The starting design is a 72-residue minibinder that lies with its second helix along the target, an HTH hxlR-type domain-containing protein from Lactobacillaceae. All structures and binding effects described here are computed, not measured.

Target sequence: MAATYMADGDLFTCPVEATTSLIGKKWVPTIMMTLADQPYRFEALHSTMAASKKVLKQQLDVLIANGLVHNDKQQRDNQVISSYSLTAQGTALMPVIFAMKEWGTQHLVCDASGSRSEV

Starting design: SALDIVRRMIRITTRTINALKRLFRRVADIGGEAAERLMRRIRRMIKRLIKMLMMLLQLEDDLDEAEERANQ

The two are predicted to dock like this:
Amino acid sequence: MAATYMADGDLFTCPVEATTSLIGKKWVPTIMMTLADQPYRFEALHSTMAASKKVLKQQLDVLIANGLVHNDKQQRDNQVISSYSLTAQGTALMPVIFAMKEWGTQHLVCDASGSRSEV
Amino acid sequence: SALDIVRRMIRITTRTINALKRLFRRVADIGGEAAERLMRRIRRMIKRLIKMLMMLLQLEDDLDEAEERANQ
Repeated sequence: MAATYMADGDLFTCPVEATTSLIGKKWVPTIMMTLADQPYRFEALHSTMAASKKVLKQQLDVLIANGLVHNDKQQRDNQVISSYSLTAQGTALMPVIFAMKEWGTQHLVCDASGSRSEV
Repeated sequence: SALDIVRRMIRITTRTINALKRLFRRVADIGGEAAERLMRRIRRMIKRLIKMLMMLLQLEDDLDEAEERANQ
């Protein structure tokens, strides 16, 4: 086996497939784009998307375990204040995600005249 | 405390995953049938450790929440 890439404990011969296996998980690109500008507390992050709390927590933990997201926890008064942010490695992935967003915006947009008039 | 133990386990698990990733790369450079068998074993170990790390992260959150409730 020539060059081998690993993402989330799975093996790939293609680095593009390794990358897409991480960022192709549900909600992952949305989470990363949201965190690109600033850290978020869990409830604030959850309020920005339709994911259930359970699914959001699962995806955050996958991102933490793969080194893309950091969870900073601080004790304040009677509370643990939890904040999520991109790591340096997660930040380094953002140009790829933004390129995907740009291409999708230009080529995959729905026709608003027919499909959006009912909303 | 239980929270300190869980945080220590998270650090150890993370370091072990990274060490196994380095070992995987070294074995891959050797090549051959025996190396490929060892690579599959290392990959399985890494996959199990990632699952353990996710459980530990959830446990840390549960313990943080329980401590927060106890302090109210």

At one end of the interface, binder F24, from the first helix, joins R43 and I46 around the target's M6 and L11, while binder K47 and I50 meet the target's D8–D10 stretch. In the middle, binder L53, M54 and L57 rest against a target helix. At the far end, binder E60, D61 and D64 form salt bridges with target K73.

## Design 1: R43A

If we introduce R43A, we see much tighter predicted binding. In the second helix, the arginine forms a salt bridge with target D10 and a hydrogen bond to the backbone of target G9. Alanine gives up both but still touches target L11, and binder M39 now reaches target T4. A small side chain probably lets the helix settle more comfortably, which outweighs the lost polar contacts. This design becomes the running best.

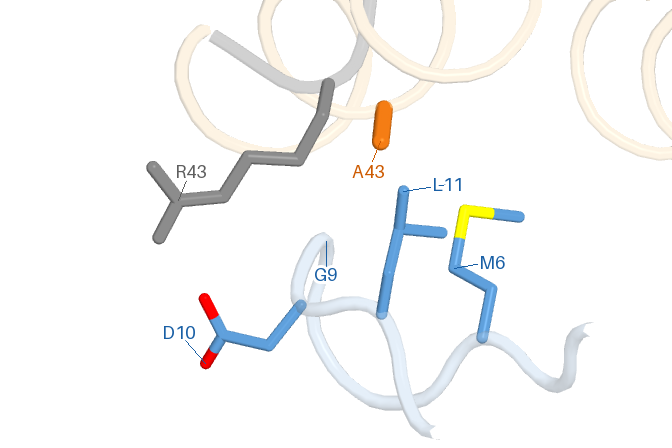
R43A beside target M6, G9, D10 and L11, with the old side chain in gray, the new one in orange and target residues in blue. The close-ups each come from a single predicted structure, whose polar contacts are dashed; only those that persist from model to model count as bonds in the text.

## Design 2: D29E

Following D29E, the complex is predicted to be about equally stable. Neither acid makes a lasting contact with the target from this position in the first helix, so the extra methylene has little to act on. The mutation is not kept.

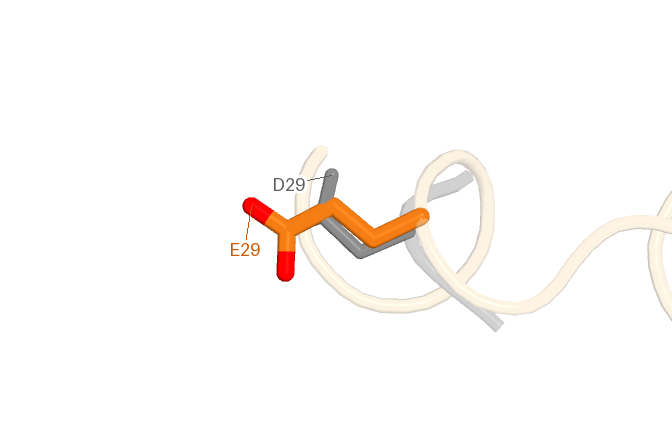
D29E, with no target residue near enough to be drawn.

## Design 3: A43S

Variant A43S is predicted to be affinity-preserving. Serine retains the contact with target L11 and adds a hydrogen bond to the backbone of target G9. It seems small enough to fit, though the new bond may only repay the cost of taking its hydroxyl out of water. The running best keeps alanine.

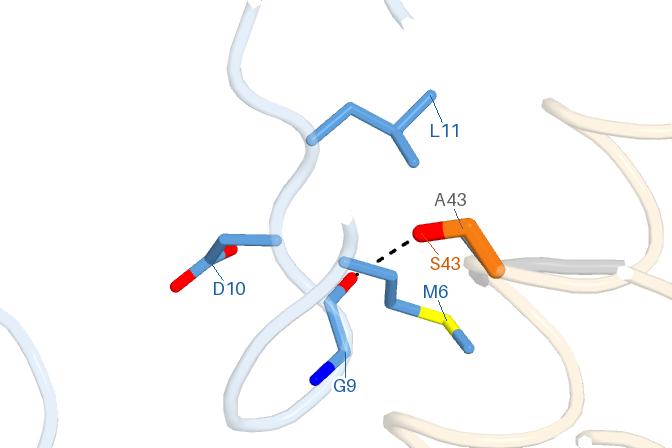
A43S beside target M6, G9, D10 and L11.

## Design 4: K47Q+I50N

With K47Q+I50N introduced, we expect much looser binding. In the running best, binder K47 pairs with target D10 and hydrogen-bonds to the backbone of target D8, a residue that binder I50 also touches. The variant cannot be placed reliably on the target, so its contacts are unknown. Removing a positive charge and a nonpolar surface beside this acidic stretch is a plausible cause, but the two effects cannot be separated. Neither mutation is kept.

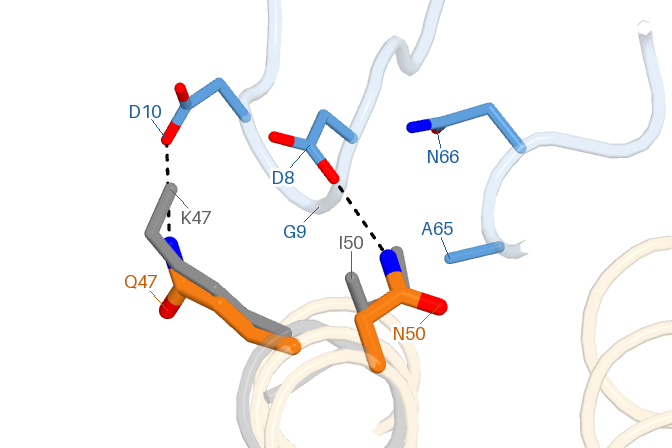
K47Q+I50N with target D8, G9, D10, A65 and N66.

## Design 5: E68A

After E68A, the modelled complex is about as stable as before. Near the end of the second helix, the glutamate lies against target Q79, whereas alanine only grazes target N78 and Q79. This peripheral contact appears to contribute little, and the running best is unchanged.

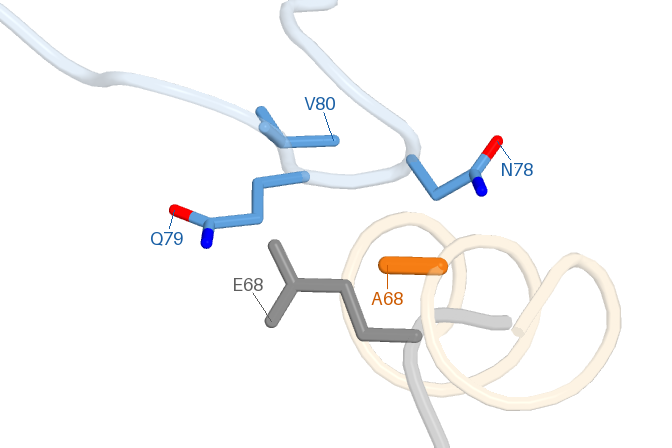
E68A near target N78, Q79 and V80.

## Design 6: F24Y

Variant F24Y is computed to be affinity-lowering. The phenylalanine sits against target T4, M6 and L11. Tyrosine keeps the last two and hydrogen-bonds to the backbone of target A3, but both it and binder M39 lose touch with target T4. Satisfying the hydroxyl may shift the ring at the expense of the surrounding fit. Phenylalanine stays.

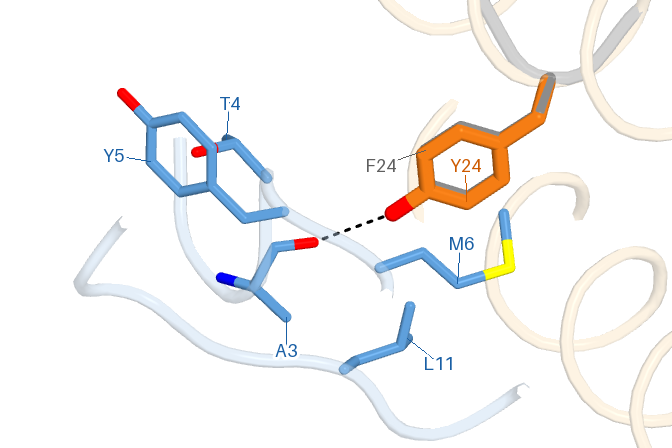
F24Y among target A3, T4, Y5, M6 and L11.

## Design 7: A43I

If we introduce A43I, predicted binding loosens. Alanine touches target L11, and isoleucine extends to target M6 and G9 as well. Wider contact need not mean a better fit: the branched side chain probably crowds a spot that accommodates alanine or serine. The mutation is dropped.

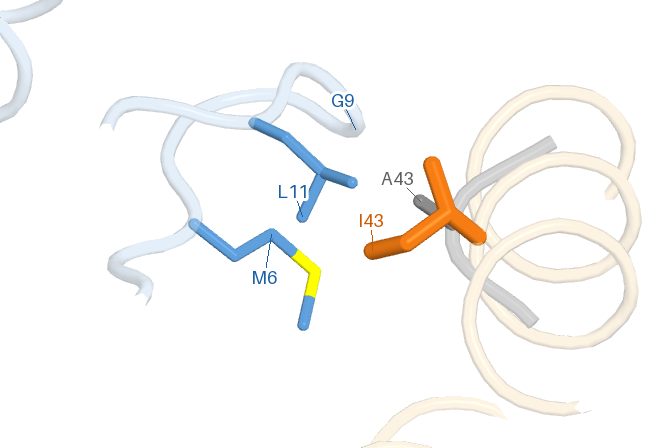
A43I beside target M6, G9 and L11.

## Design 8: M54I

Following M54I, the complex is predicted to be more stable. In the running best, this central methionine touches target V62, while isoleucine spans D61, V62 and A65 of the target helix. A compact, branched side chain may match that surface better, and it has less flexibility to lose on binding. M54I joins R43A in the running best.

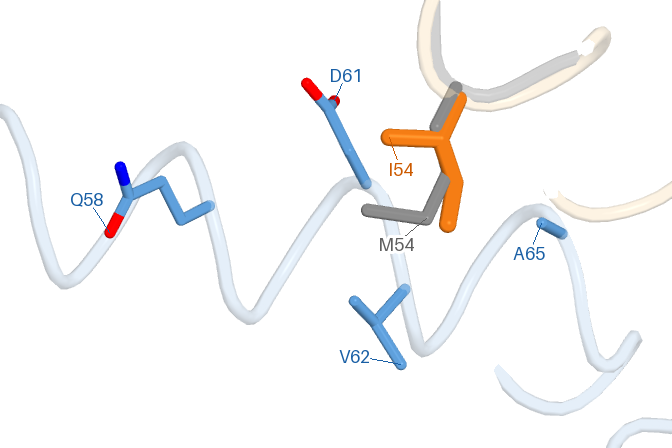
M54I facing target Q58, D61, V62 and A65.

## Design 9: D29E

Variant D29E, now made alongside binder I54, is predicted to preserve affinity. As before, neither aspartate nor glutamate engages the target in any persistent way from this position. The running best retains aspartate.

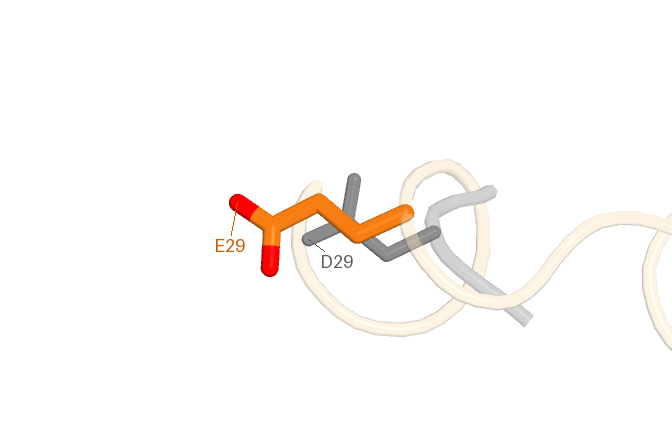
D29E, with no target residue within drawing range.

## Design 10: I46V+D64E

Introducing I46V+D64E gives tighter computed binding. Both mutations lie in the second helix. Valine keeps isoleucine's contact with target M6 and adds target G9. Glutamate preserves the salt bridge to target K73, and its longer chain also lies against that lysine and target V80. Elsewhere, binder F24 gains contact with target T4 and Y5, and binder D61 gains a salt bridge to target K57. The binder seems better seated at both ends, although neither mutation can be credited alone. Both enter the running best.

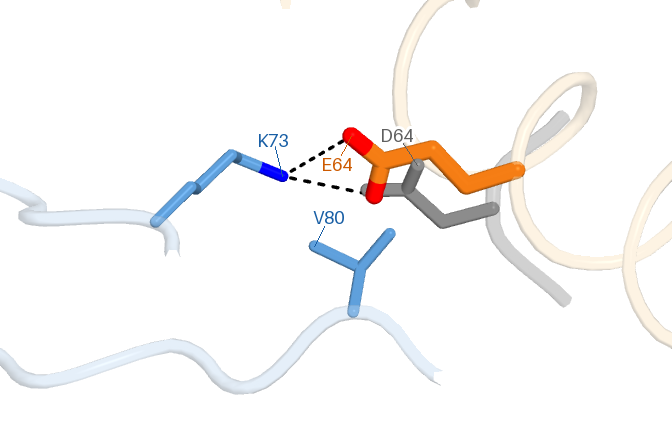
D64E beside target K73 and V80.

## Design 11: A43W

Variant A43W is predicted to lower affinity sharply. Alanine now sits against target M6 and L11. Tryptophan contacts target D10 and L11 and hydrogen-bonds to the backbone of target G9, but binder F24, M39 and R40 lose their respective contacts with target Y5, T4 and L11. The large ring appears to wedge the surfaces apart, and it is not carried forward.

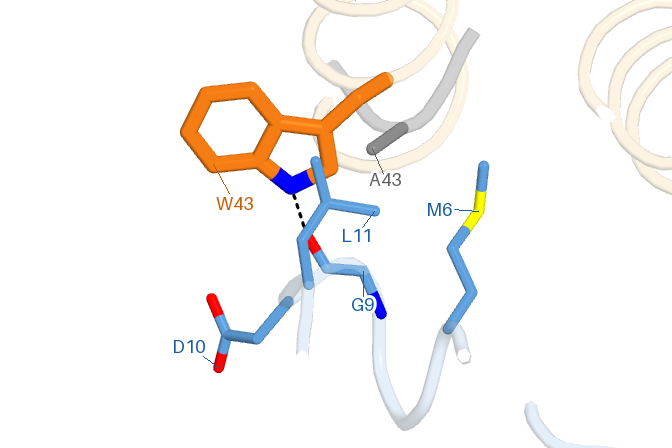
A43W beside target M6, G9, D10 and L11.

## Design 12: A43L+D61E

Following A43L+D61E, the modelled complex is far less stable. Leucine adds target G9 and D10 to alanine's contacts, while binder F24, R40 and V46 lose target Y5, L11 and G9, respectively. At binder position 61, glutamate touches target K57 but lacks aspartate's salt bridges to target K57 and K73. Relief from the nearby like charge of target D61 evidently does not compensate, nor does a new backbone hydrogen bond between binder L57 and target K57. Crowding and lost charge pairing may both contribute. Neither mutation is kept.

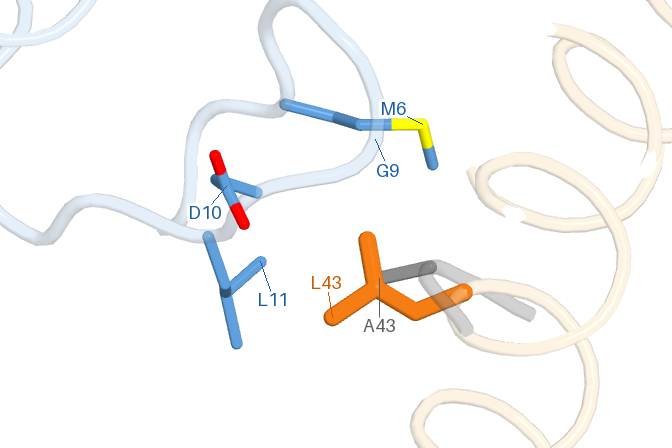
A43L beside target M6, G9, D10 and L11.

## Design 13: I54V

If we introduce I54V, predicted binding holds steady. The shorter valine no longer reaches target A65 but still covers target D61 and V62. This suggests that a branched, nonpolar shape matters more here than the extra reach. Isoleucine remains in the running best.

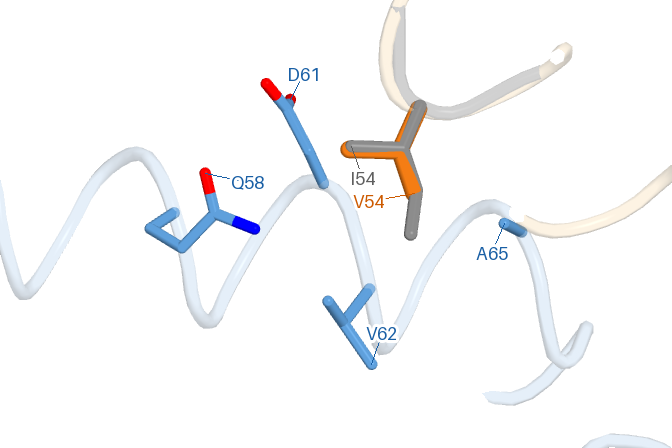
I54V facing target Q58, D61, V62 and A65.

## Design 14: I50Q

After I50Q, the complex is expected to be less stable. Glutamine keeps isoleucine's contact with target D8, reaches target A65, and hydrogen-bonds to target N66 and the backbone of target G9. However, binder K47 loses its hydrogen bond and salt bridge to target D8, and binder V46 parts from target G9. The new bonds seem to displace more valuable interactions, and the mutation is dropped.

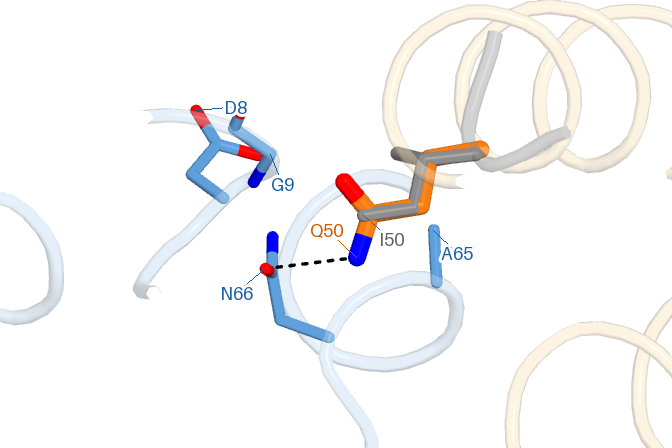
I50Q among target D8, G9, A65 and N66.

## Design 15: R40F

Variant R40F is computed to be affinity-preserving. Arginine and phenylalanine both touch target L11 from this site in the second helix, although binder M39 loses target T4 in the variant. The ring probably stands in for the nonpolar stem of arginine, with no net gain. The running best keeps arginine.

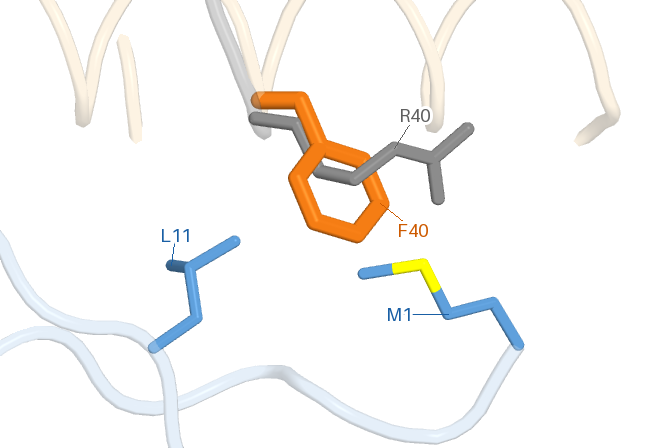
R40F near target M1 and L11.

## Design 16: A43L+E64V

With A43L+E64V introduced, predicted binding is much looser. Leucine again spreads onto target G9 and D10, and binder F24, M39 and R40 lose target Y5, T4 and L11, respectively. Valine still touches target V80 but forfeits glutamate's salt bridge to target K73. The result fits crowding at binder position 43, yet leucine comes paired with a loss of charge pairing here as in design 12, so its own share is uncertain. Neither mutation is kept.

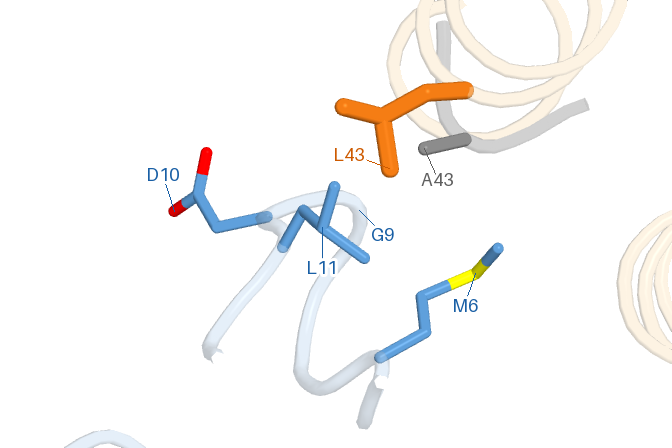
A43L with target M6, G9, D10 and L11.

## Design 17: F24E

Following F24E, the complex is predicted to be less stable. The phenylalanine covers target T4, Y5, M6 and L11. Glutamate hydrogen-bonds to target T4 and touches target M6 but leaves the others, and binder R40 also loses target L11. A charged group is probably a poor substitute for a ring on this largely nonpolar patch. Phenylalanine stays.

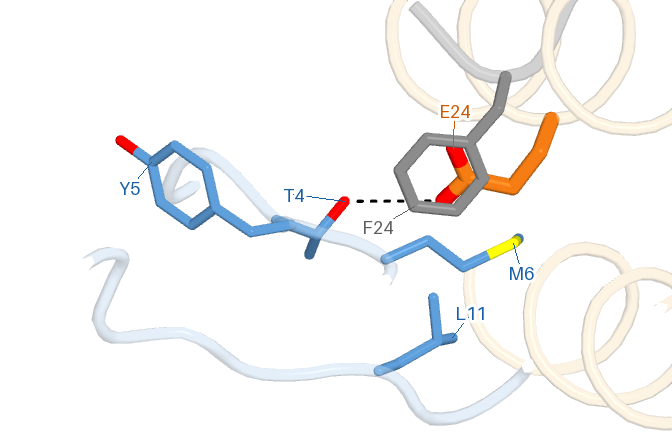
F24E among target T4, Y5, M6 and L11.

## What the target asks of a binder

The best design overall is design 10, which carries R43A+I46V+M54I+D64E. It is predicted to bind far better than the start, and its interface is modelled with confidence.

Final design: SALDIVRRMIRITTRTINALKRLFRRVADIGGEAAERLMRRIARMVKRLIKMLIMLLQLEDDLEEAEERANQ

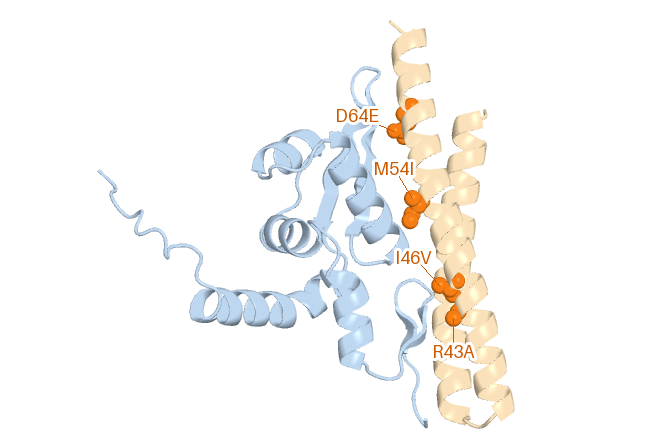
The whole final complex, with the target in pale blue, the binder in pale orange and the side chains that differ from the start as orange spheres.

Around target M6 and L11, the predictions favor phenylalanine at binder position 24 and a small residue, alanine or serine, at 43. Beside the target's acidic D8–D10 stretch, they favor isoleucine at binder position 50 together with lysine at 47, though the lysine is never varied alone. Against the target helix, they favor isoleucine or valine at binder position 54, flanked by the untested leucines at 53 and 57. Opposite target K57 and K73, the favored design presents the acids E60, D61 and E64, with the benefit of E64 seen only in combination with binder V46. Binder positions 29, 40 and 68 tolerate the mutations tried.

The predictions disfavor bulk at binder position 43, a hydroxyl or negative charge at 24, and a polar amide at 50. They also suggest caution in disturbing the salt bridges of binder positions 47, 61 and 64, although that evidence comes from paired mutations. On this target, an added hydrogen bond tends to count for less in predicted binding than a side chain that lets its neighbors keep their contacts.